# Side-chain substitutions in a nanobody against an RNA recognition motif

The target, an RNA recognition motif, presents a chemically mixed site. Aromatic rings on its strands lie near loops carrying both lysines and hydrophobic side chains, so a binder has to cover nonpolar surface without burying charges that lack a partner. Every structure and binding outcome described here is a computational prediction, not a measurement.

Target sequence: MQENNKLYVGNLPYTIDDDALANLFAGIEGVEVAEAKVIIDKFSGRSKGFGFVTVANDEMAQVAITAMNGKEVEGREIVVNIAKPMTNRDDRRPSGGGRQNYGRTYR

Starting nanobody sequence: QVQLVESGGGLVQAGGSLRLSCTASGYGFSIYDMAWYRQAPGKERELVAAISSDGRADYADSVKGRFTISRDNTKNTVSLQMDSLKPEDTAVYYCNADSLNRAVYSYQNFWGQGTQVTVSS

This is the structural model for those sequences.
Amino acid sequence: MQENNKLYVGNLPYTIDDDALANLFAGIEGVEVAEAKVIIDKFSGRSKGFGFVTVANDEMAQVAITAMNGKEVEGREIVVNIAKPMTNRDDRRPSGGGRQNYGRTYR
Amino acid sequence: QVQLVESGGGLVQAGGSLRLSCTASGYGFSIYDMAWYRQAPGKERELVAAISSDGRADYADSVKGRFTISRDNTKNTVSLQMDSLKPEDTAVYYCNADSLNRAVYSYQNFWGQGTQVTVSS
Repeated sequence: MQENNKLYVGNLPYTIDDDALANLFAGIEGVEVAEAKVIIDKFSGRSKGFGFVTVANDEMAQVAITAMNGKEVEGREIVVNIAKPMTNRDDRRPSGGGRQNYGRTYR
Repeated sequence: QVQLVESGGGLVQAGGSLRLSCTASGYGFSIYDMAWYRQAPGKERELVAAISSDGRADYADSVKGRFTISRDNTKNTVSLQMDSLKPEDTAVYYCNADSLNRAVYSYQNFWGQGTQVTVSS
């Protein structure tokens, strides 16, 4: 909960989905991906061109930023930085599936 | 920070109509994209209808021609008029508001608690 282990990933090719985003970061030596989520455009149902990746700890987040920020993915130079937590954590997403612990830290 | 409260759910016969309403408390309603999602038991949540901050509406194919989304920025409400209801429309319906703050890489995404819609055959 006190760790900066969530990454904003921007300028993504619109073809990248949750699984592809996770795979991009899982390929980095020393990085364990806990969750990846691409934000969907409500109007088209397609990617908004950004998402979030949660890794196991803040050290892994720094490794991931160093490896991926500015990298070319399918012709686009992606942006990777530390993200602020989602502002609606106490309002948690209704789906509640295996993703309910992503983006949360417990004491 | 925004709180969303849905109303208008209930039990209705197939072919009937319901009007859902979602009232937002807090500042900045006019900057959010608003949407209705639904989730039936054992299914993933799905987008039903969305309306942008500037009033552009879009719909899932399964509800086009039957559902109408609208917003009133002076009353901080988004509504979903649901006509020609089918048993397949039975679900918990959720109001959603979102906006990306690019200055701090913060995605604001708020959900209501949901309102049950049950369509009997």

Residues are numbered sequentially along each chain, not by an antibody scheme. All substitutions are in the binder, and each design is built on the best design so far, initially the starting nanobody.

## 1. L100I+N109D

Both positions lie in CDR3, where L100 packs against target F50 and N109 has no steady contact. With L100I+N109D, predicted affinity for the target decreases. No reliable pose emerges, so new contacts cannot be assigned. Branching closer to the backbone may fit F50 less well, but the added negative charge could also be responsible.

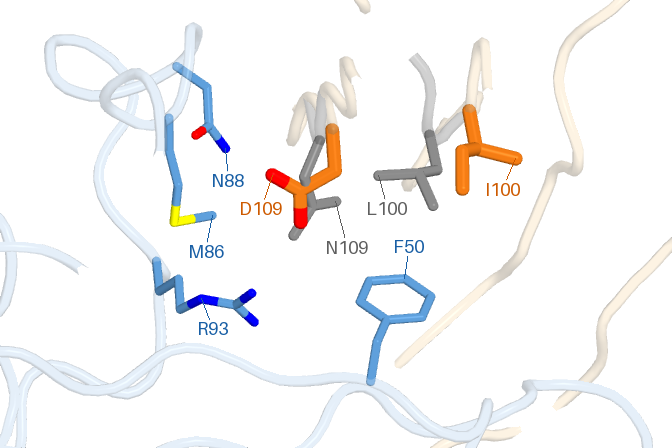
L100I+N109D with target F50, M86, N88 and R93, showing old side chains in gray, new ones in orange and target residues in blue. The close-ups each come from a single predicted structure, whose polar contacts are dashed; the text follows the consensus of the predictions, so the two can differ.

## 2. L100Y+Y105V+S106Q+Y107F

In CDR3, L100 contacts target F50, Y105 lies against target Y8 and N81, S106 grazes target K84 and P85, and Y107 covers target I39, F50 and F52. The variant's predicted affinity is lower than that of the best design so far. Its placement is uncertain. Valine cannot span the surface a tyrosine covers, which is one possible cause among four simultaneous changes.

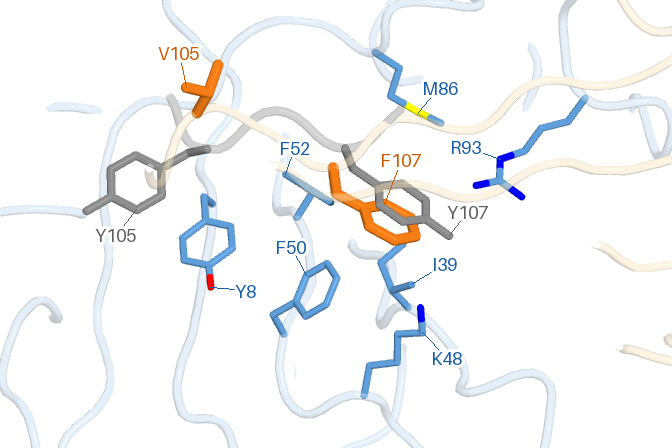
Y107F and Y105V with target Y8, I39, F50 and F52.

## 3. A50Y+Q108Y

A50 in CDR2 sits against target K42 and F43, while Q108 in CDR3 makes no consistent contact. Owing to A50Y+Q108Y, the modelled complex weakens. The binding geometry is unresolved. A tyrosine may be too large for the space that alanine occupies, although the two substitutions are not tested separately.

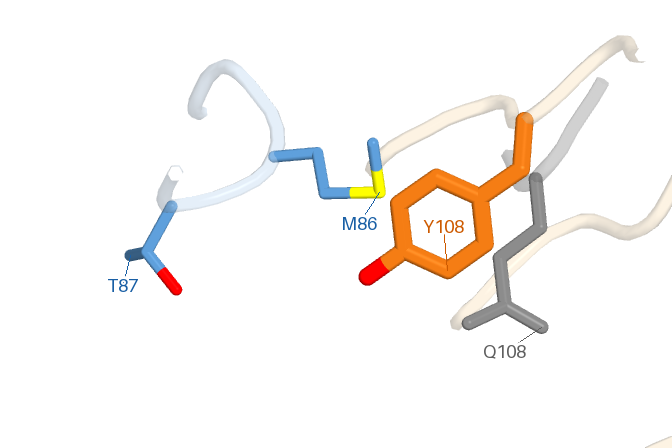
Q108Y with target M86 and T87.

## 4. D58E+Y107R

D58 in CDR2 touches target F43, and Y107 in CDR3 rests on target I39, F50 and F52. Against the best design so far, D58E+Y107R is predicted to be weaker. The model gives no dependable pose. Arginine would bring a positive charge to a hydrophobic patch, a plausible penalty that cannot be separated from the longer acid at position 58.

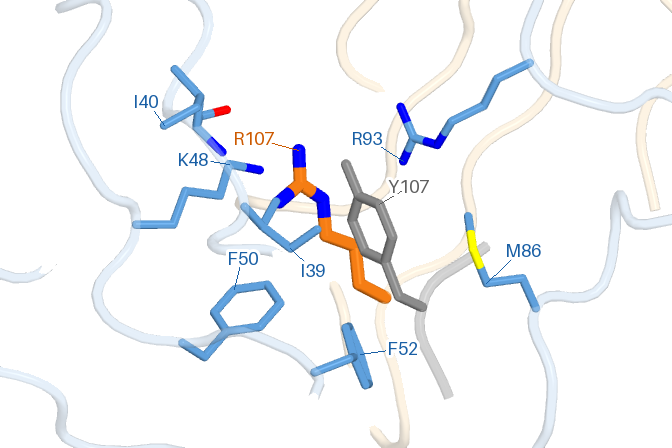
Y107R with target I39, K48, F50 and F52.

## 5. S52T+N96R+Y105M+N109S

S52 in CDR2 contacts target F43. In CDR3, N96 hydrogen-bonds to target K42, Y105 meets target Y8 and N81, and N109 has no steady partner. With these four substitutions included, the binder is expected to underperform the best design so far. Its contacts cannot be determined. Arginine at 96 could repel the target lysine, and methionine at 105 gives up an aromatic face, so either may contribute.

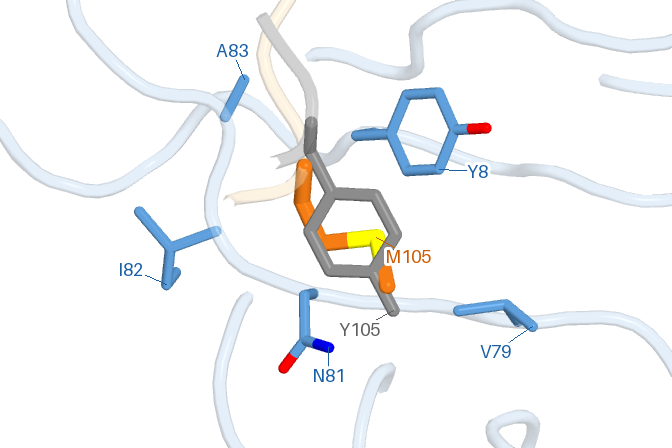
Y105M with target Y8, N81 and A83.

## 6. S52T+D58V+N101F+V104T

S52 and D58 in CDR2 both touch target F43. In CDR3, N101 lacks a steady contact and V104 packs against target K84. The variant shows better predicted binding and becomes the best design so far.

In a shifted pose, T52 and V58 remain on target F43, and binder D33 joins them. T104 forms a backbone-to-backbone hydrogen bond with target K84, while F101 has no consistent partner. Threonine and valine probably offer the F43 ring a less polar surface than serine and aspartate do, but no single substitution can be credited.

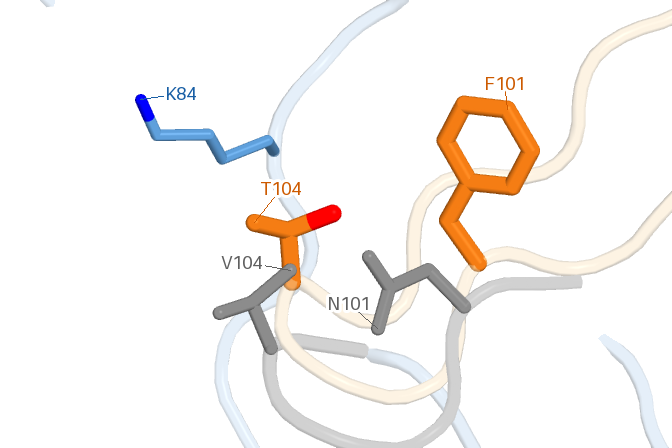
V104T and N101F with target K84.

## 7. L100D+Y105G

In the current CDR3, L100 contacts target Y8 and F50, and Y105 contacts target Y8, N81 and A83. With L100D+Y105G, predicted affinity falls sharply. No well-defined pose remains. Aspartate is costly to desolvate against aromatic rings and glycine has no side chain to pack, so the pair probably undoes much of the contact around target Y8.

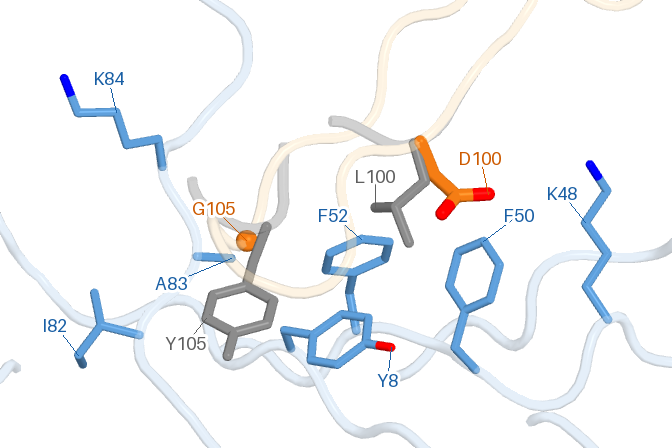
Y105G and L100D with target Y8, F50 and A83.

## 8. Q108M

Q108 in CDR3 only brushes target M86. The Q108M variant's predicted affinity is higher than that of the best design so far, and the substitution is carried forward.

M108 now packs against target M86, the pose shifts, and binder S106 gains a hydrogen bond to the backbone of target K84. Methionine has a reach similar to glutamine's but lacks the polar amide, which likely suits a nonpolar neighbour.

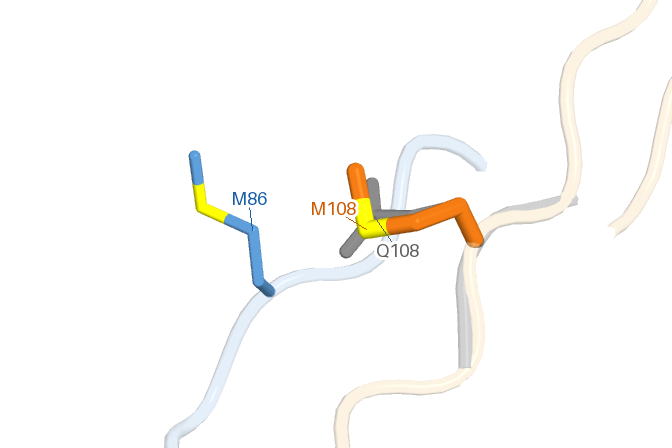
Q108M with target M86.

## 9. V58I+D98F+Y107D+F110W

V58 in CDR2 lies on target F43. In CDR3, D98 forms salt bridges with target K42 and K48, Y107 covers target I39, F50 and F52, and F110 meets target N88 through packing and a backbone hydrogen bond. Owing to these substitutions, the modelled complex weakens greatly. The binder cannot be placed with confidence. A likely explanation is mismatched chemistry, since the lysines lose their counter-charge while the hydrophobic patch receives an acid.

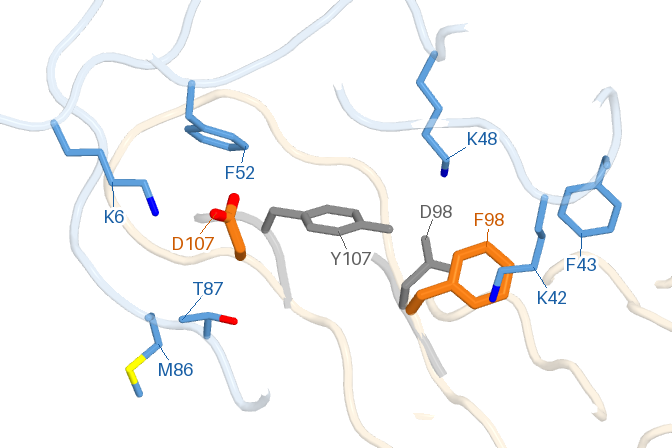
Y107D and D98F with target K42, K48 and F52.

## 10. A35E+I51Y

A35 in CDR1 packs against target K42, and I51 in CDR2 makes marginal contact with target F43. Relative to the best design so far, A35E+I51Y is predicted to be much weaker. No trustworthy pose is obtained. Glutamate might seem a natural partner for lysine, but there may be no room for it here. The bulky tyrosine could equally disturb CDR2.

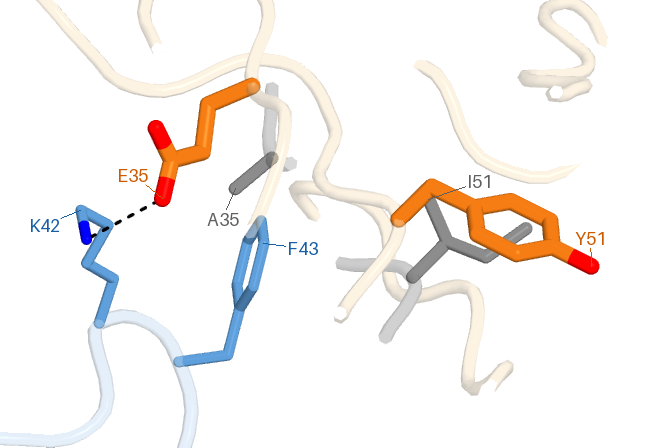
A35E+I51Y with target K42 and F43.

## 11. I31R

I31 in CDR1 has no steady contact with the target. With I31R included, the binder is expected to track the best design so far closely, and the substitution is not retained at this stage. R31 also lacks a steady partner, which may explain the tolerance. The pose shifts and binder F101 reaches target M86, without a clear predicted benefit.

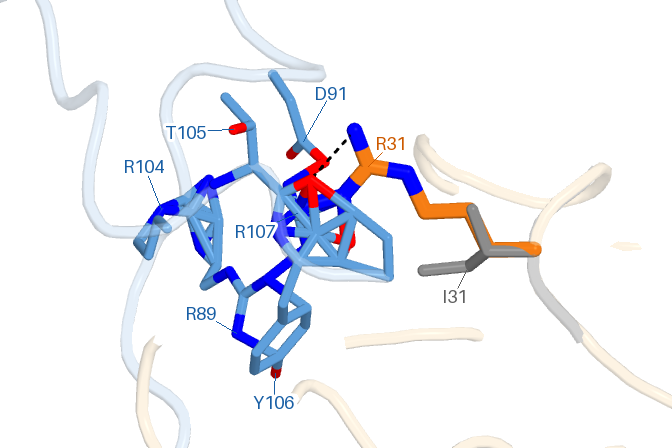
I31R with target R89, D91 and Y106.

## 12. I31R+F110R

I31 in CDR1 has no regular partner, while F110 in CDR3 packs against target N88 and hydrogen-bonds to it through the backbone. The I31R+F110R variant shows better predicted binding, and both substitutions are kept.

R31 still makes no steady contact, and R110 gives up target N88 and only grazes target M86. The pose shifts, again bringing binder F101 onto target M86. Because I31R alone is neutral and produces the same F101 contact, the gain appears to depend on F110R, at least alongside R31. The contacts do not explain it.

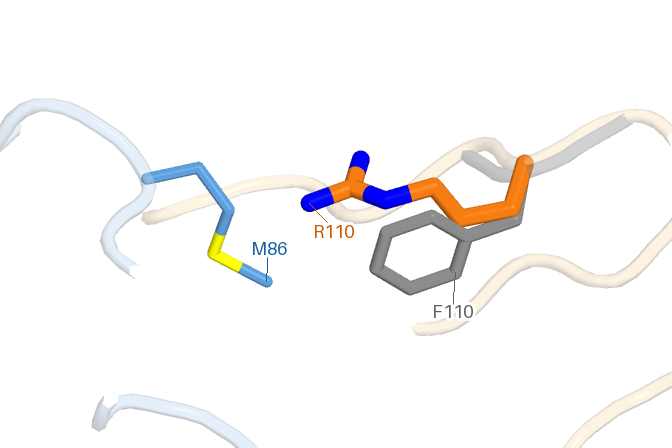
F110R with target M86.

## 13. S99A+L100F

In CDR3, S99 has no consistent contact and L100 lies against target Y8 and F50. With S99A+L100F, predicted affinity increases, making this the best design so far.

F100 keeps both partners, and A99 has no steady contact. A phenyl ring may fit the two target aromatics more closely than leucine does, although an effect of alanine on the loop's shape cannot be excluded.

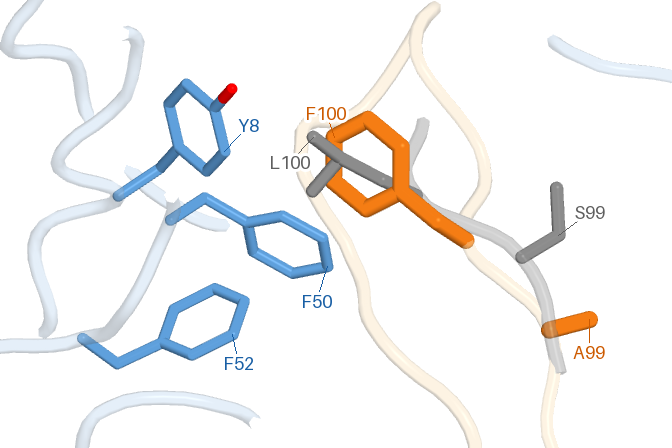
L100F and S99A with target Y8, F50 and F52.

## 14. F100W+M108L

In CDR3, F100 contacts target Y8 and F50, and M108 contacts target M86. The variant's predicted affinity is far lower than that of the best design so far.

W100 keeps both partners and adds target F52, but the pose shifts and L108 retains only slight contact with target M86. The larger ring may displace the loop, or the shorter, branched leucine may fall short of its partner. Touching an additional residue does not guarantee a better fit.

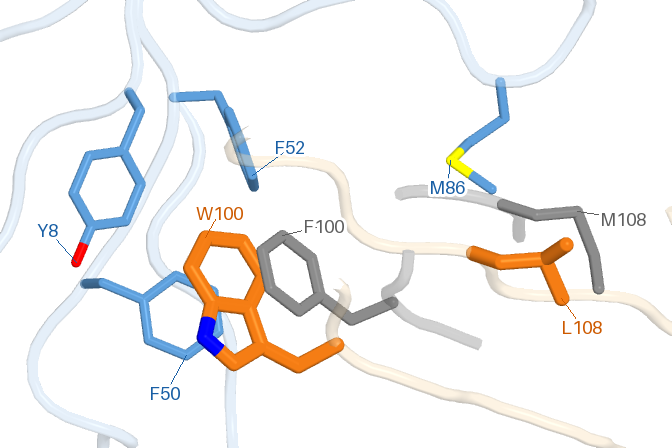
F100W+M108L with target Y8, F50, F52 and M86.

## 15. Y107I

Y107 in CDR3 spans target I39, F50 and F52. Owing to Y107I, the modelled complex weakens substantially. I107 holds on to target F52 but loses the other two. This single substitution suggests that hydrophobicity is not enough, and that the patch needs the breadth and reach of tyrosine.

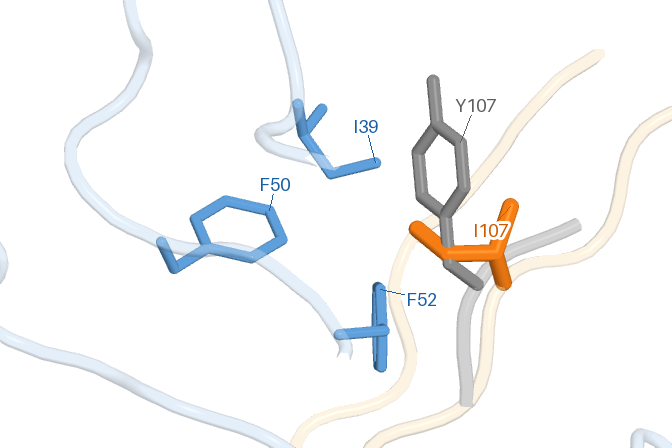
Y107I with target I39, F50 and F52.

## 16. F101L

F101 in CDR3 packs against target M86. Compared with the best design so far, F101L is predicted to be much weaker. L101 still touches target M86, but the pose shifts and binder T104 no longer packs on target K84. The ring may help position the loop, although the contact changes only partly account for so large a loss.

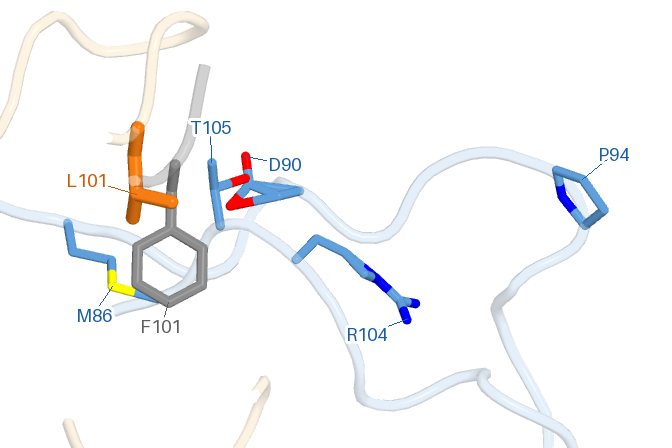
F101L with target M86, D90 and P94.

## Overall best design and site preferences

Design 13 is the best overall, with predicted binding far better than that of the starting nanobody and an interface modelled with moderate confidence. It carries I31R+S52T+D58V+S99A+L100F+N101F+V104T+Q108M+F110R.

Final sequence: QVQLVESGGGLVQAGGSLRLSCTASGYGFSRYDMAWYRQAPGKERELVAAITSDGRAVYADSVKGRFTISRDNTKNTVSLQMDSLKPEDTAVYYCNADAFFRATYSYMNRWGQGTQVTVSS

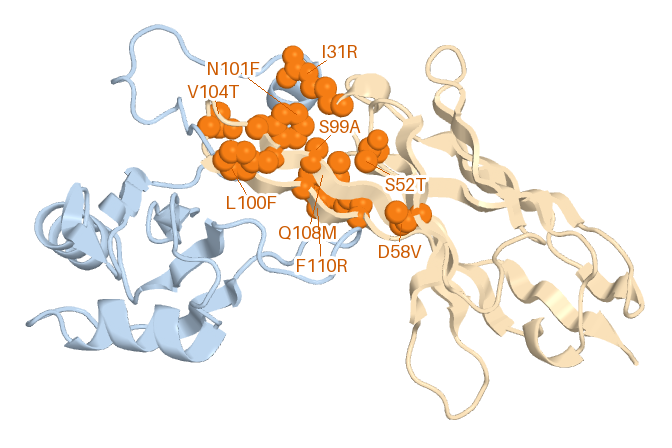
The whole final complex, with the target in pale blue, the binder in pale orange and side chains that differ from the start as orange spheres.

The predictions favor a CDR3 that lays aromatic rings across the target's strands: F100 on target Y8 and F50, Y105 on target Y8, N81 and A83, and Y107 on target I39, F50 and F52. Beside these, they favor binder F101 and the flexible, nonpolar M108 against target M86, with binder T104 pairing backbone to backbone with target K84. Single substitutions directly support the choices at 101, 107 and 108, while the others are inferred from combined changes.

At the target loop bearing K42 and F43, the favored binder keeps D98 for salt bridges to target K42 and K48, and N96 for a hydrogen bond to K42. Small side chains at binder positions 35, 50, 52 and 58 complete the packing there.

The predictions argue against replacing the rings at 101 and 107 with aliphatic side chains. More tentatively, they disfavor charges against the aromatic patch, loss of Y105 or D98, and added bulk at 35 or 50.